# Changing an antibody against an acyl carrier protein

The starting design is an antibody Fv modelled against a largely helical face of a Streptosporangiaceae acyl carrier protein. Nothing here is measured: structures and outcomes alike are predictions.

Target: MDDLLPQIKSMLAEALGDGRAAEELGDDADIIRELGMDSIQLINFLFMVEDRFDVELDFDRLDIEGLYSIRAFCGFVLSHVNALA

Starting design: VH: EVQLLESGGGLVQPGGSLRLSCAASGFTYNKSHESWVRQAPGKGLEWVSSIIPRFGLTYYADSVKGRFTISRDNSKNTLYLQMNSLRAEDTAVYYCARQYGQSKDDDDDYQVWGQGTTVTVSS VL: QAVLTQPASLSASPGASASLTCTLRSGNRIGKQSIYWYQQKPGSPPQYLLRYLSDSNKQQGSGVPSRFSGSKDASANAGILLISGLQSEDEADYYCMINQLFIEVFGGGTKLTVL

The two are predicted to dock like this:
């Protein structure tokens, strides 16, 4: 979790592309409402995550609420990373 | 250049069903946001439904939720809109659109729209 | 749900500039919203013009002339499409759009007349 948060924030900052630094993003920030990410920026972010961690994210079991906070999303990603072992 | 072609429009009675198709030519991207947008005669653009095929995420306007279903056949590179329980207010030209988020290449369009297919719901 | 308001019509002379506004209502701030702009001519599908979030985060559609540009007026909570050096071919309907929680919201459109 702690190692994952900085990496997720870095990818979010890149996907937003508006000059905000990764460190400015709060752990409990709402990815959609507070960060201003639209659907295309979100798609780019999700593909960056899949490429970085070599996982296939499964949204069949997760509604949009899994994207409400960076911390919650990190937990979702971590569950996919741990399942690869 | 990528091209999208809608089909399946026509005249249908209230309560009827239609299935719209949107075929993409020369096109293999799997990182897309795909939408149906409609335009009633003399009116503006109204979003209907979207799909993010890679993640299986689907979204619907409140006016069509429960009646319309968006889907995609990846093997045919074709987007569908199943429209059930049609109403007079569903009368419109239906456009499909695709938006790509991975490229800053000037040769790639970030959004491509089809030519539209006309749906008329009338007694 | 957000509402985007556009003036129904606007007229401008060839060679002049037109400033088309797209006002965001319902509490959300335009500063955090990417604004998408589309041109539609009679009998044709809409065509993507550009996206604007900020001067450092914007994208011009393929083949769209540089005389089309986006900006924002934070005090009016509005996106702006600027068309400079107006040509007769710029006569069209113009729509703005935002994506909000995967819901696409279009403005009502502005009919631009070039006289």

Numbering is sequential along each chain. Heavy I52, R54 and F55 cover a hydrophobic patch of target I43, L46, F47 and F59, with heavy R54 also salt-bridging target E50. Light Y36 hydrogen-bonds to target D38, and heavy H33 and light N99 to target S39.

## Step 1: heavy L57W

What does a larger side chain do in CDR-H2?

Prediction: The modelled interaction gets stronger. Leucine has no consistent partner, whereas tryptophan lies against target L42, L46, F59 and D63, its broad ring probably burying more hydrophobic surface. This becomes the running best.

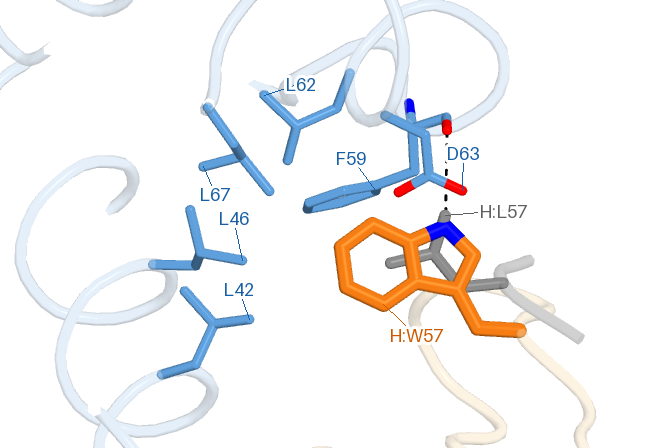
Heavy L57W, old side chain gray and new orange, with target L42, L46, F59 and D63 in blue. In every panel, a dashed line is a polar contact in that particular model; the text goes by what most predictions agree on, which may be fewer bonds.

## Step 2: heavy F55A, G101T; light S34E, L101W

How do changes across four loops fare?

Prediction: The variant is far less likely to bind, by the model, and is dropped. It cannot be placed reliably, so its contacts are unknown. Removing the heavy F55 ring from target I43, L46 and F59 is one plausible cause.

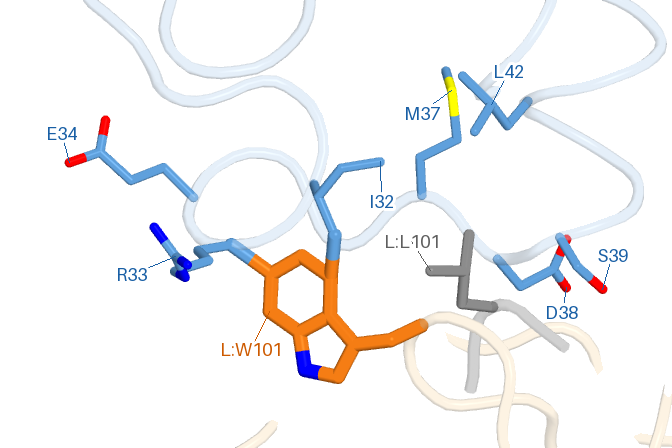
Light L101W with target I32, M37 and L42.

## Step 3: heavy K31R

Does the kind of positive side chain matter in CDR-H1?

Prediction: Expected affinity hardly moves. Arginine keeps lysine's contact with target F47 and adds a salt bridge to target D51, while light N99 settles against target S39. These additions bring no evident benefit, and lysine stays.

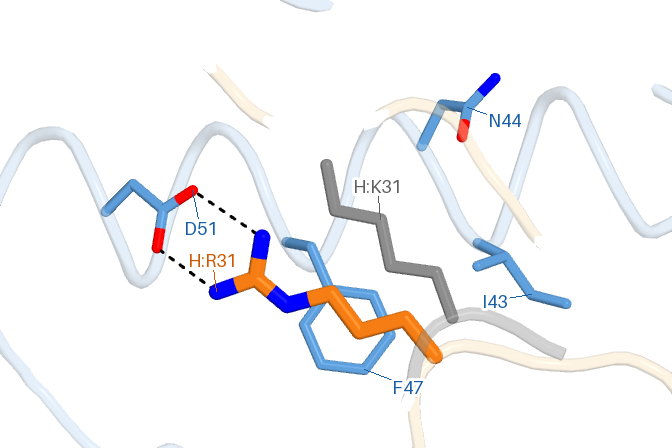
Heavy K31R with target F47 and D51.

## Step 4: heavy G101A

What does an added methyl group do in CDR-H3?

Prediction: The change is computed to be neutral. Glycine only grazes target I40 and N44; alanine rests against target I40 and I43. Heavy Q102 loses its backbone hydrogen bond to target N44, possibly offsetting that packing. Glycine stays.

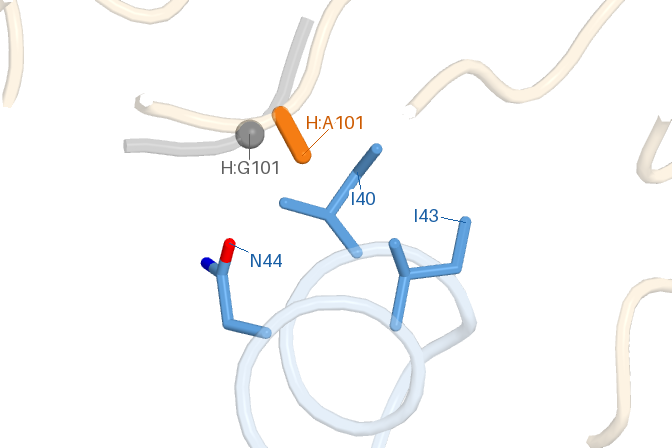
Heavy G101A with target I40, I43 and N44.

## Step 5: heavy K31F; light Y36F, F102N

What if two positions gain phenylalanine and another loses it?

Prediction: This is a much poorer predicted binder and is set aside. In the running best, heavy K31 meets target F47, light Y36 brushes target D38 and I40, and light F102 covers target S39. The variant has no dependable placement, and no single change can be blamed.

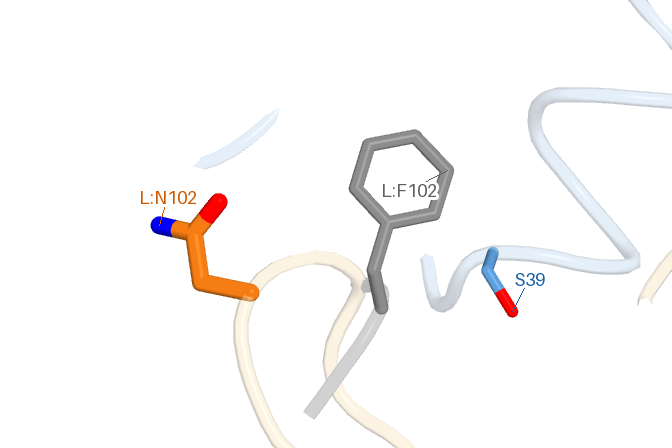
Light F102N with target S39, the variant overlaid on the earlier design's pose.

## Step 6: heavy K31L

How does leucine compare with lysine in CDR-H1?

Prediction: It is expected to reduce affinity sharply, so lysine stays. Contact with target F47 dwindles. Heavy S32 gains target I43, but heavy H33 loses its hydrogen bond to target S39, and heavy W57 leaves target L42. Since arginine is tolerated, length or positive charge seems to matter here.

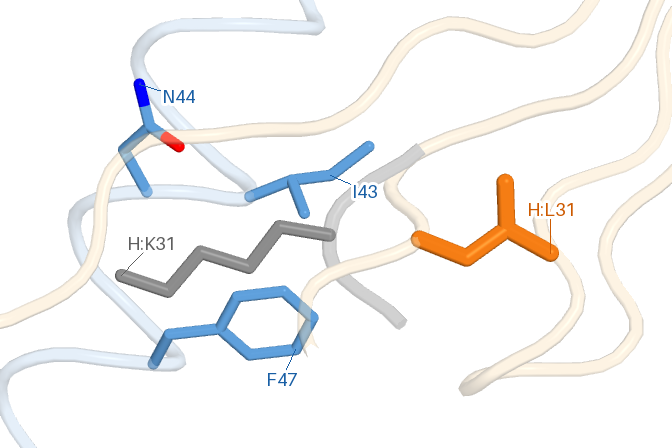
Heavy K31L with target I43, N44 and F47.

## Step 7: heavy Q99V; light K32Y, N99T, F102H

What comes of changing both CDR3 loops and CDR-L1?

Prediction: The set is computed to be unfavorable and is not kept. Heavy V99 still meets target I40, and light Y32 removes a positive charge near target R20. However, light T99 loses target D38 and bonds only to the backbone of target S39, which light H102 scarcely reaches. These losses may outweigh new packing elsewhere on target I40, I43 and N44.

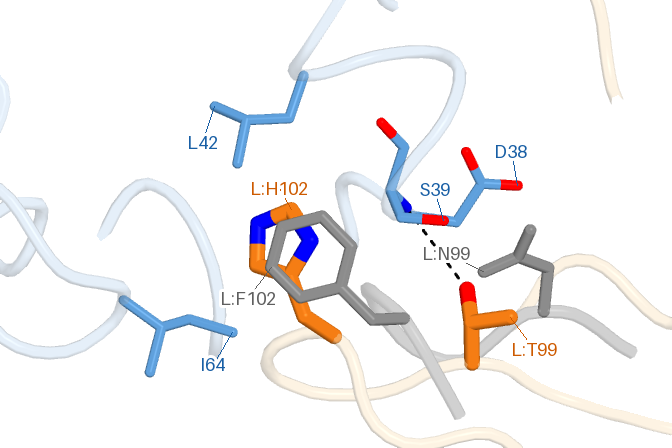
Light F102H and N99T with target D38 and S39.

## Step 8: heavy Q102S

Does side-chain length matter at this CDR-H3 position?

Prediction: The modelled interaction is about as strong as before. Both residues make a backbone hydrogen bond with target N44, which may explain the indifference. The running best keeps glutamine.

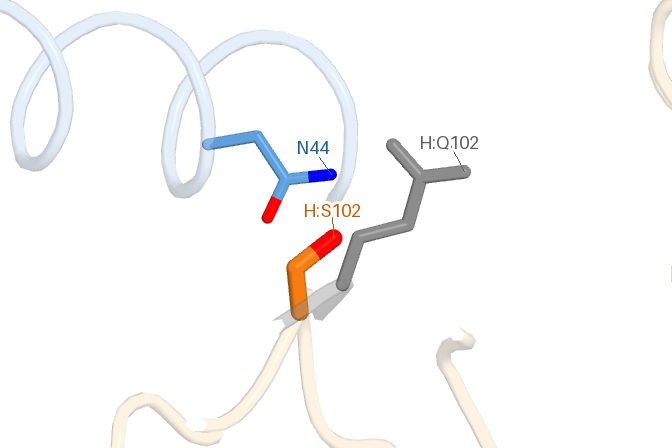
Heavy Q102S with target N44.

## Step 9: heavy F55G, G101E; light N99D

What follows from removing a ring and adding two acids?

Prediction: The modelled interaction gets much weaker, and the changes are discarded. Heavy G55 gives up target I43 and L46 and only skims F59 and D60. Heavy E101 finds no lasting partner, though light D99 holds target D38 and S39.

The antibody shifts, gaining contacts with target D51 and E56 while heavy H33, R54 and Q99 lose theirs with target S39, F47 and I40, respectively. The missing ring may contribute, as may adding acids against an acidic target.

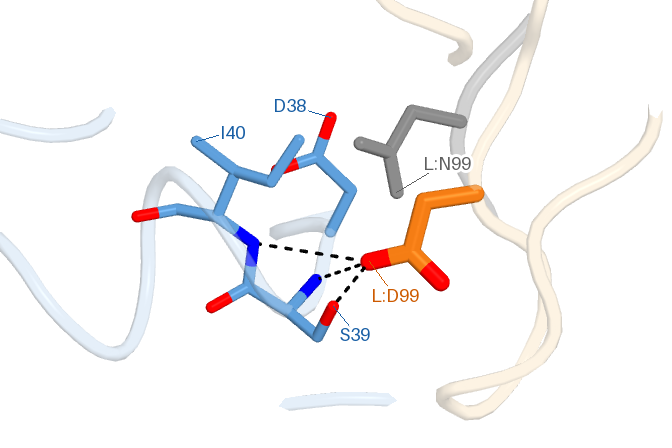
Light N99D with target D38, S39 and I40.

## Step 10: heavy K31S, H33Q, W57Y

How do polar replacements in CDR-H1 and CDR-H2 fare?

Prediction: Binding is far less likely, by the model, and the running best stands. No reliable arrangement emerges. The changes disturb heavy K31 on target F47, heavy H33 on target S39 and heavy W57 on the hydrophobic patch, so their costs cannot be separated.

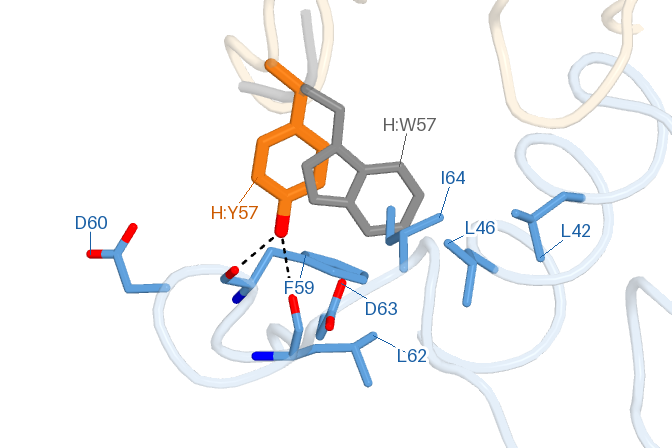
Heavy W57Y with target L42, L46 and F59.

## Step 11: heavy S32T, G101A; light K32R, F102G

What if three conservative swaps accompany a CDR-L3 glycine?

Prediction: This is a better predicted binder, and all four changes enter the running best. Heavy A101 gains packing against target I43, and light R32 against target R20 despite their like charges. Heavy T32, like serine, only grazes target I43, while light G102 largely releases target S39. Heavy G101A alone is neutral, and the contacts do not clearly explain the gain.

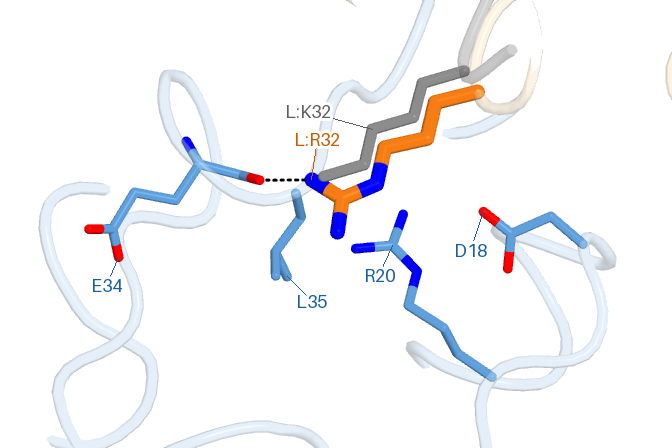
Light K32R with target D18, R20 and E34.

## Step 12: heavy K31R

Does arginine behave differently in this background?

Prediction: It is again computed to be neutral. Either side chain leans on target F47, this time without a salt bridge. Lysine remains.

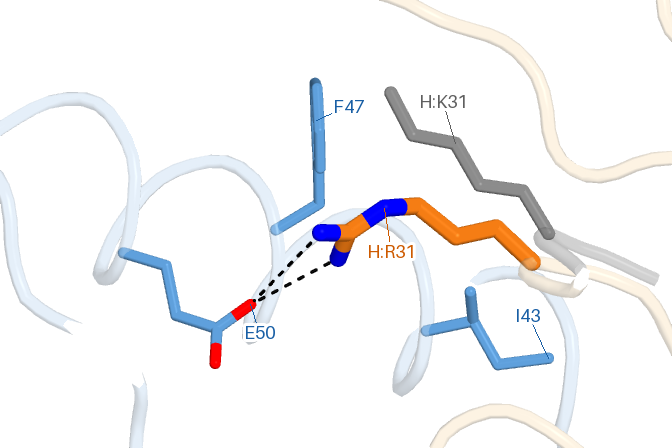
Heavy K31R with target I43, F47 and E50.

## Step 13: light L53I, N99Q, G102S

What do modest swaps in CDR-L2 and CDR-L3 do?

Prediction: Expected affinity stays level, and none is carried forward. Light I53 preserves contact with target D18, light Q99 keeps target D38 and the hydrogen bonds to S39, and light S102 remains peripheral. Target D38 gains a hydrogen bond from light S34 and a salt bridge from light R51, perhaps only repaying the cost of displacing water.

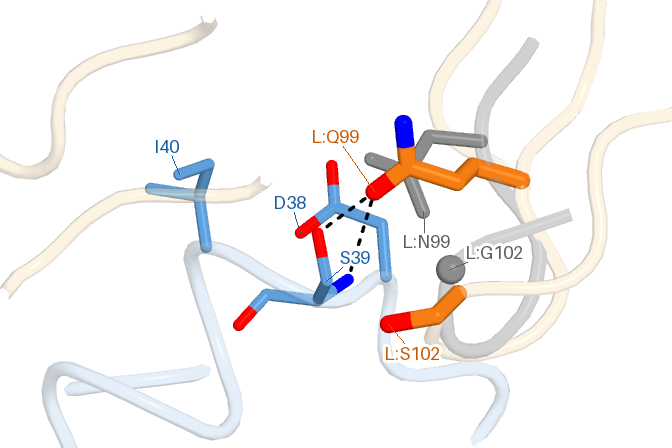
Light N99Q and G102S with target D38, S39 and I40.

## Step 14: light S34N, S54T, L101F

What happens with a larger residue in each light-chain CDR?

Prediction: Together they are expected to enhance affinity, giving a new running best. Light N34 turns a faint contact with target D38 into a hydrogen bond, and light T54 newly reaches target D18.

Where light L101 meets only target I32, phenylalanine adds target L42, I64 and L67, plus a backbone-to-backbone hydrogen bond with target M37. Filling this hydrophobic site plausibly helps, though no variant isolates it.

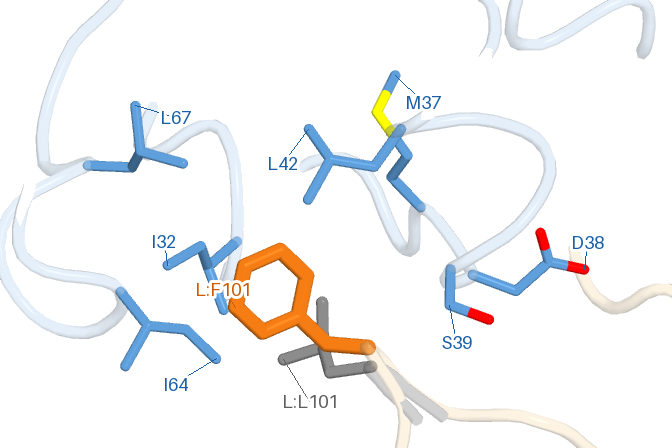
Light L101F with target I32, M37, L42, I64 and L67.

## Step 15: heavy K31R, G56N, Q102D

What about one change in each heavy-chain CDR?

Prediction: The variant is about equally likely to bind, by the model, and is not adopted. Heavy R31 retains target F47, and heavy N56, like glycine, has no stable partner. Heavy D102 turns a glancing contact with target N44 into a backbone hydrogen bond, while light F101 loses target L67.

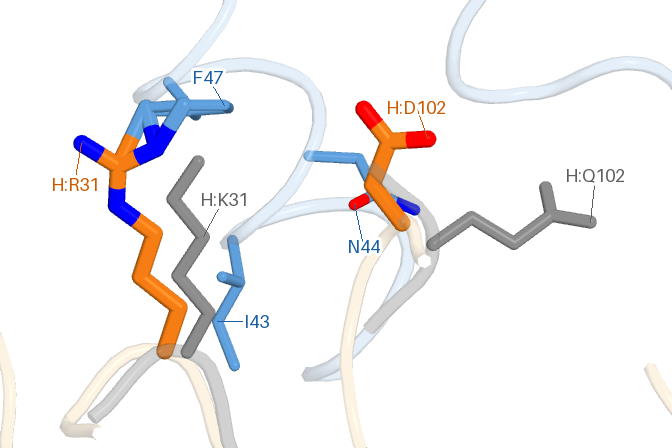
Heavy K31R and Q102D with target I43, N44 and F47.

## The final design

The overall best comes from step 14. It carries heavy S32T, L57W and G101A with light K32R, S34N, S54T, L101F and F102G. It is a far better predicted binder than the start, with a confidently modelled interface.

Final design: VH: EVQLLESGGGLVQPGGSLRLSCAASGFTYNKTHESWVRQAPGKGLEWVSSIIPRFGWTYYADSVKGRFTISRDNSKNTLYLQMNSLRAEDTAVYYCARQYAQSKDDDDDYQVWGQGTTVTVSS VL: QAVLTQPASLSASPGASASLTCTLRSGNRIGRQNIYWYQQKPGSPPQYLLRYLTDSNKQQGSGVPSRFSGSKDASANAGILLISGLQSEDEADYYCMINQFGIEVFGGGTKLTVL

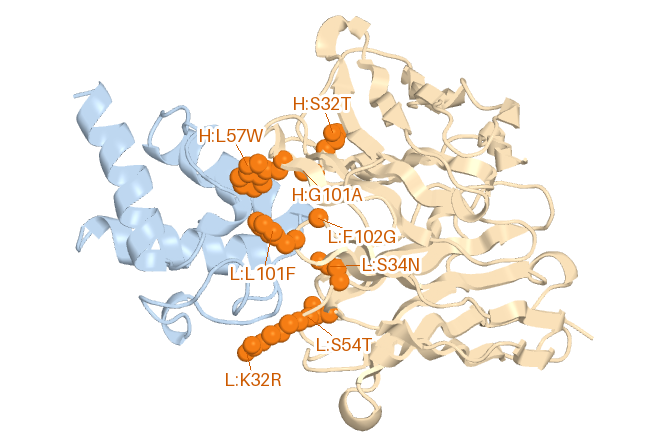
The final complex, target pale blue and binder pale orange, with side chains that differ from the start as orange spheres.

## What this target wants

The predictions favor aromatic side chains on the target's hydrophobic face: heavy F55 over I43, L46, F47 and F59, heavy W57 over L42, L46 and L62, and light F101 among I32, L42, I64 and L67. Only the tryptophan's benefit is shown in isolation.

They also favor hydrogen-bonding partners for target D38 and S39, supplied by heavy H33 and light N34, Y36 and N99. Long, positive side chains suit the area around target F47: lysine or arginine at heavy 31, and heavy R54 paired with target E50. Glycine or alanine fits heavy 101, while heavy 102 tolerates several polar residues.

The predictions argue against leucine at heavy 31, and against combinations that strip the heavy F55 ring or disturb the hydrogen bonds to target S39. An extra salt bridge does not by itself promise higher predicted affinity.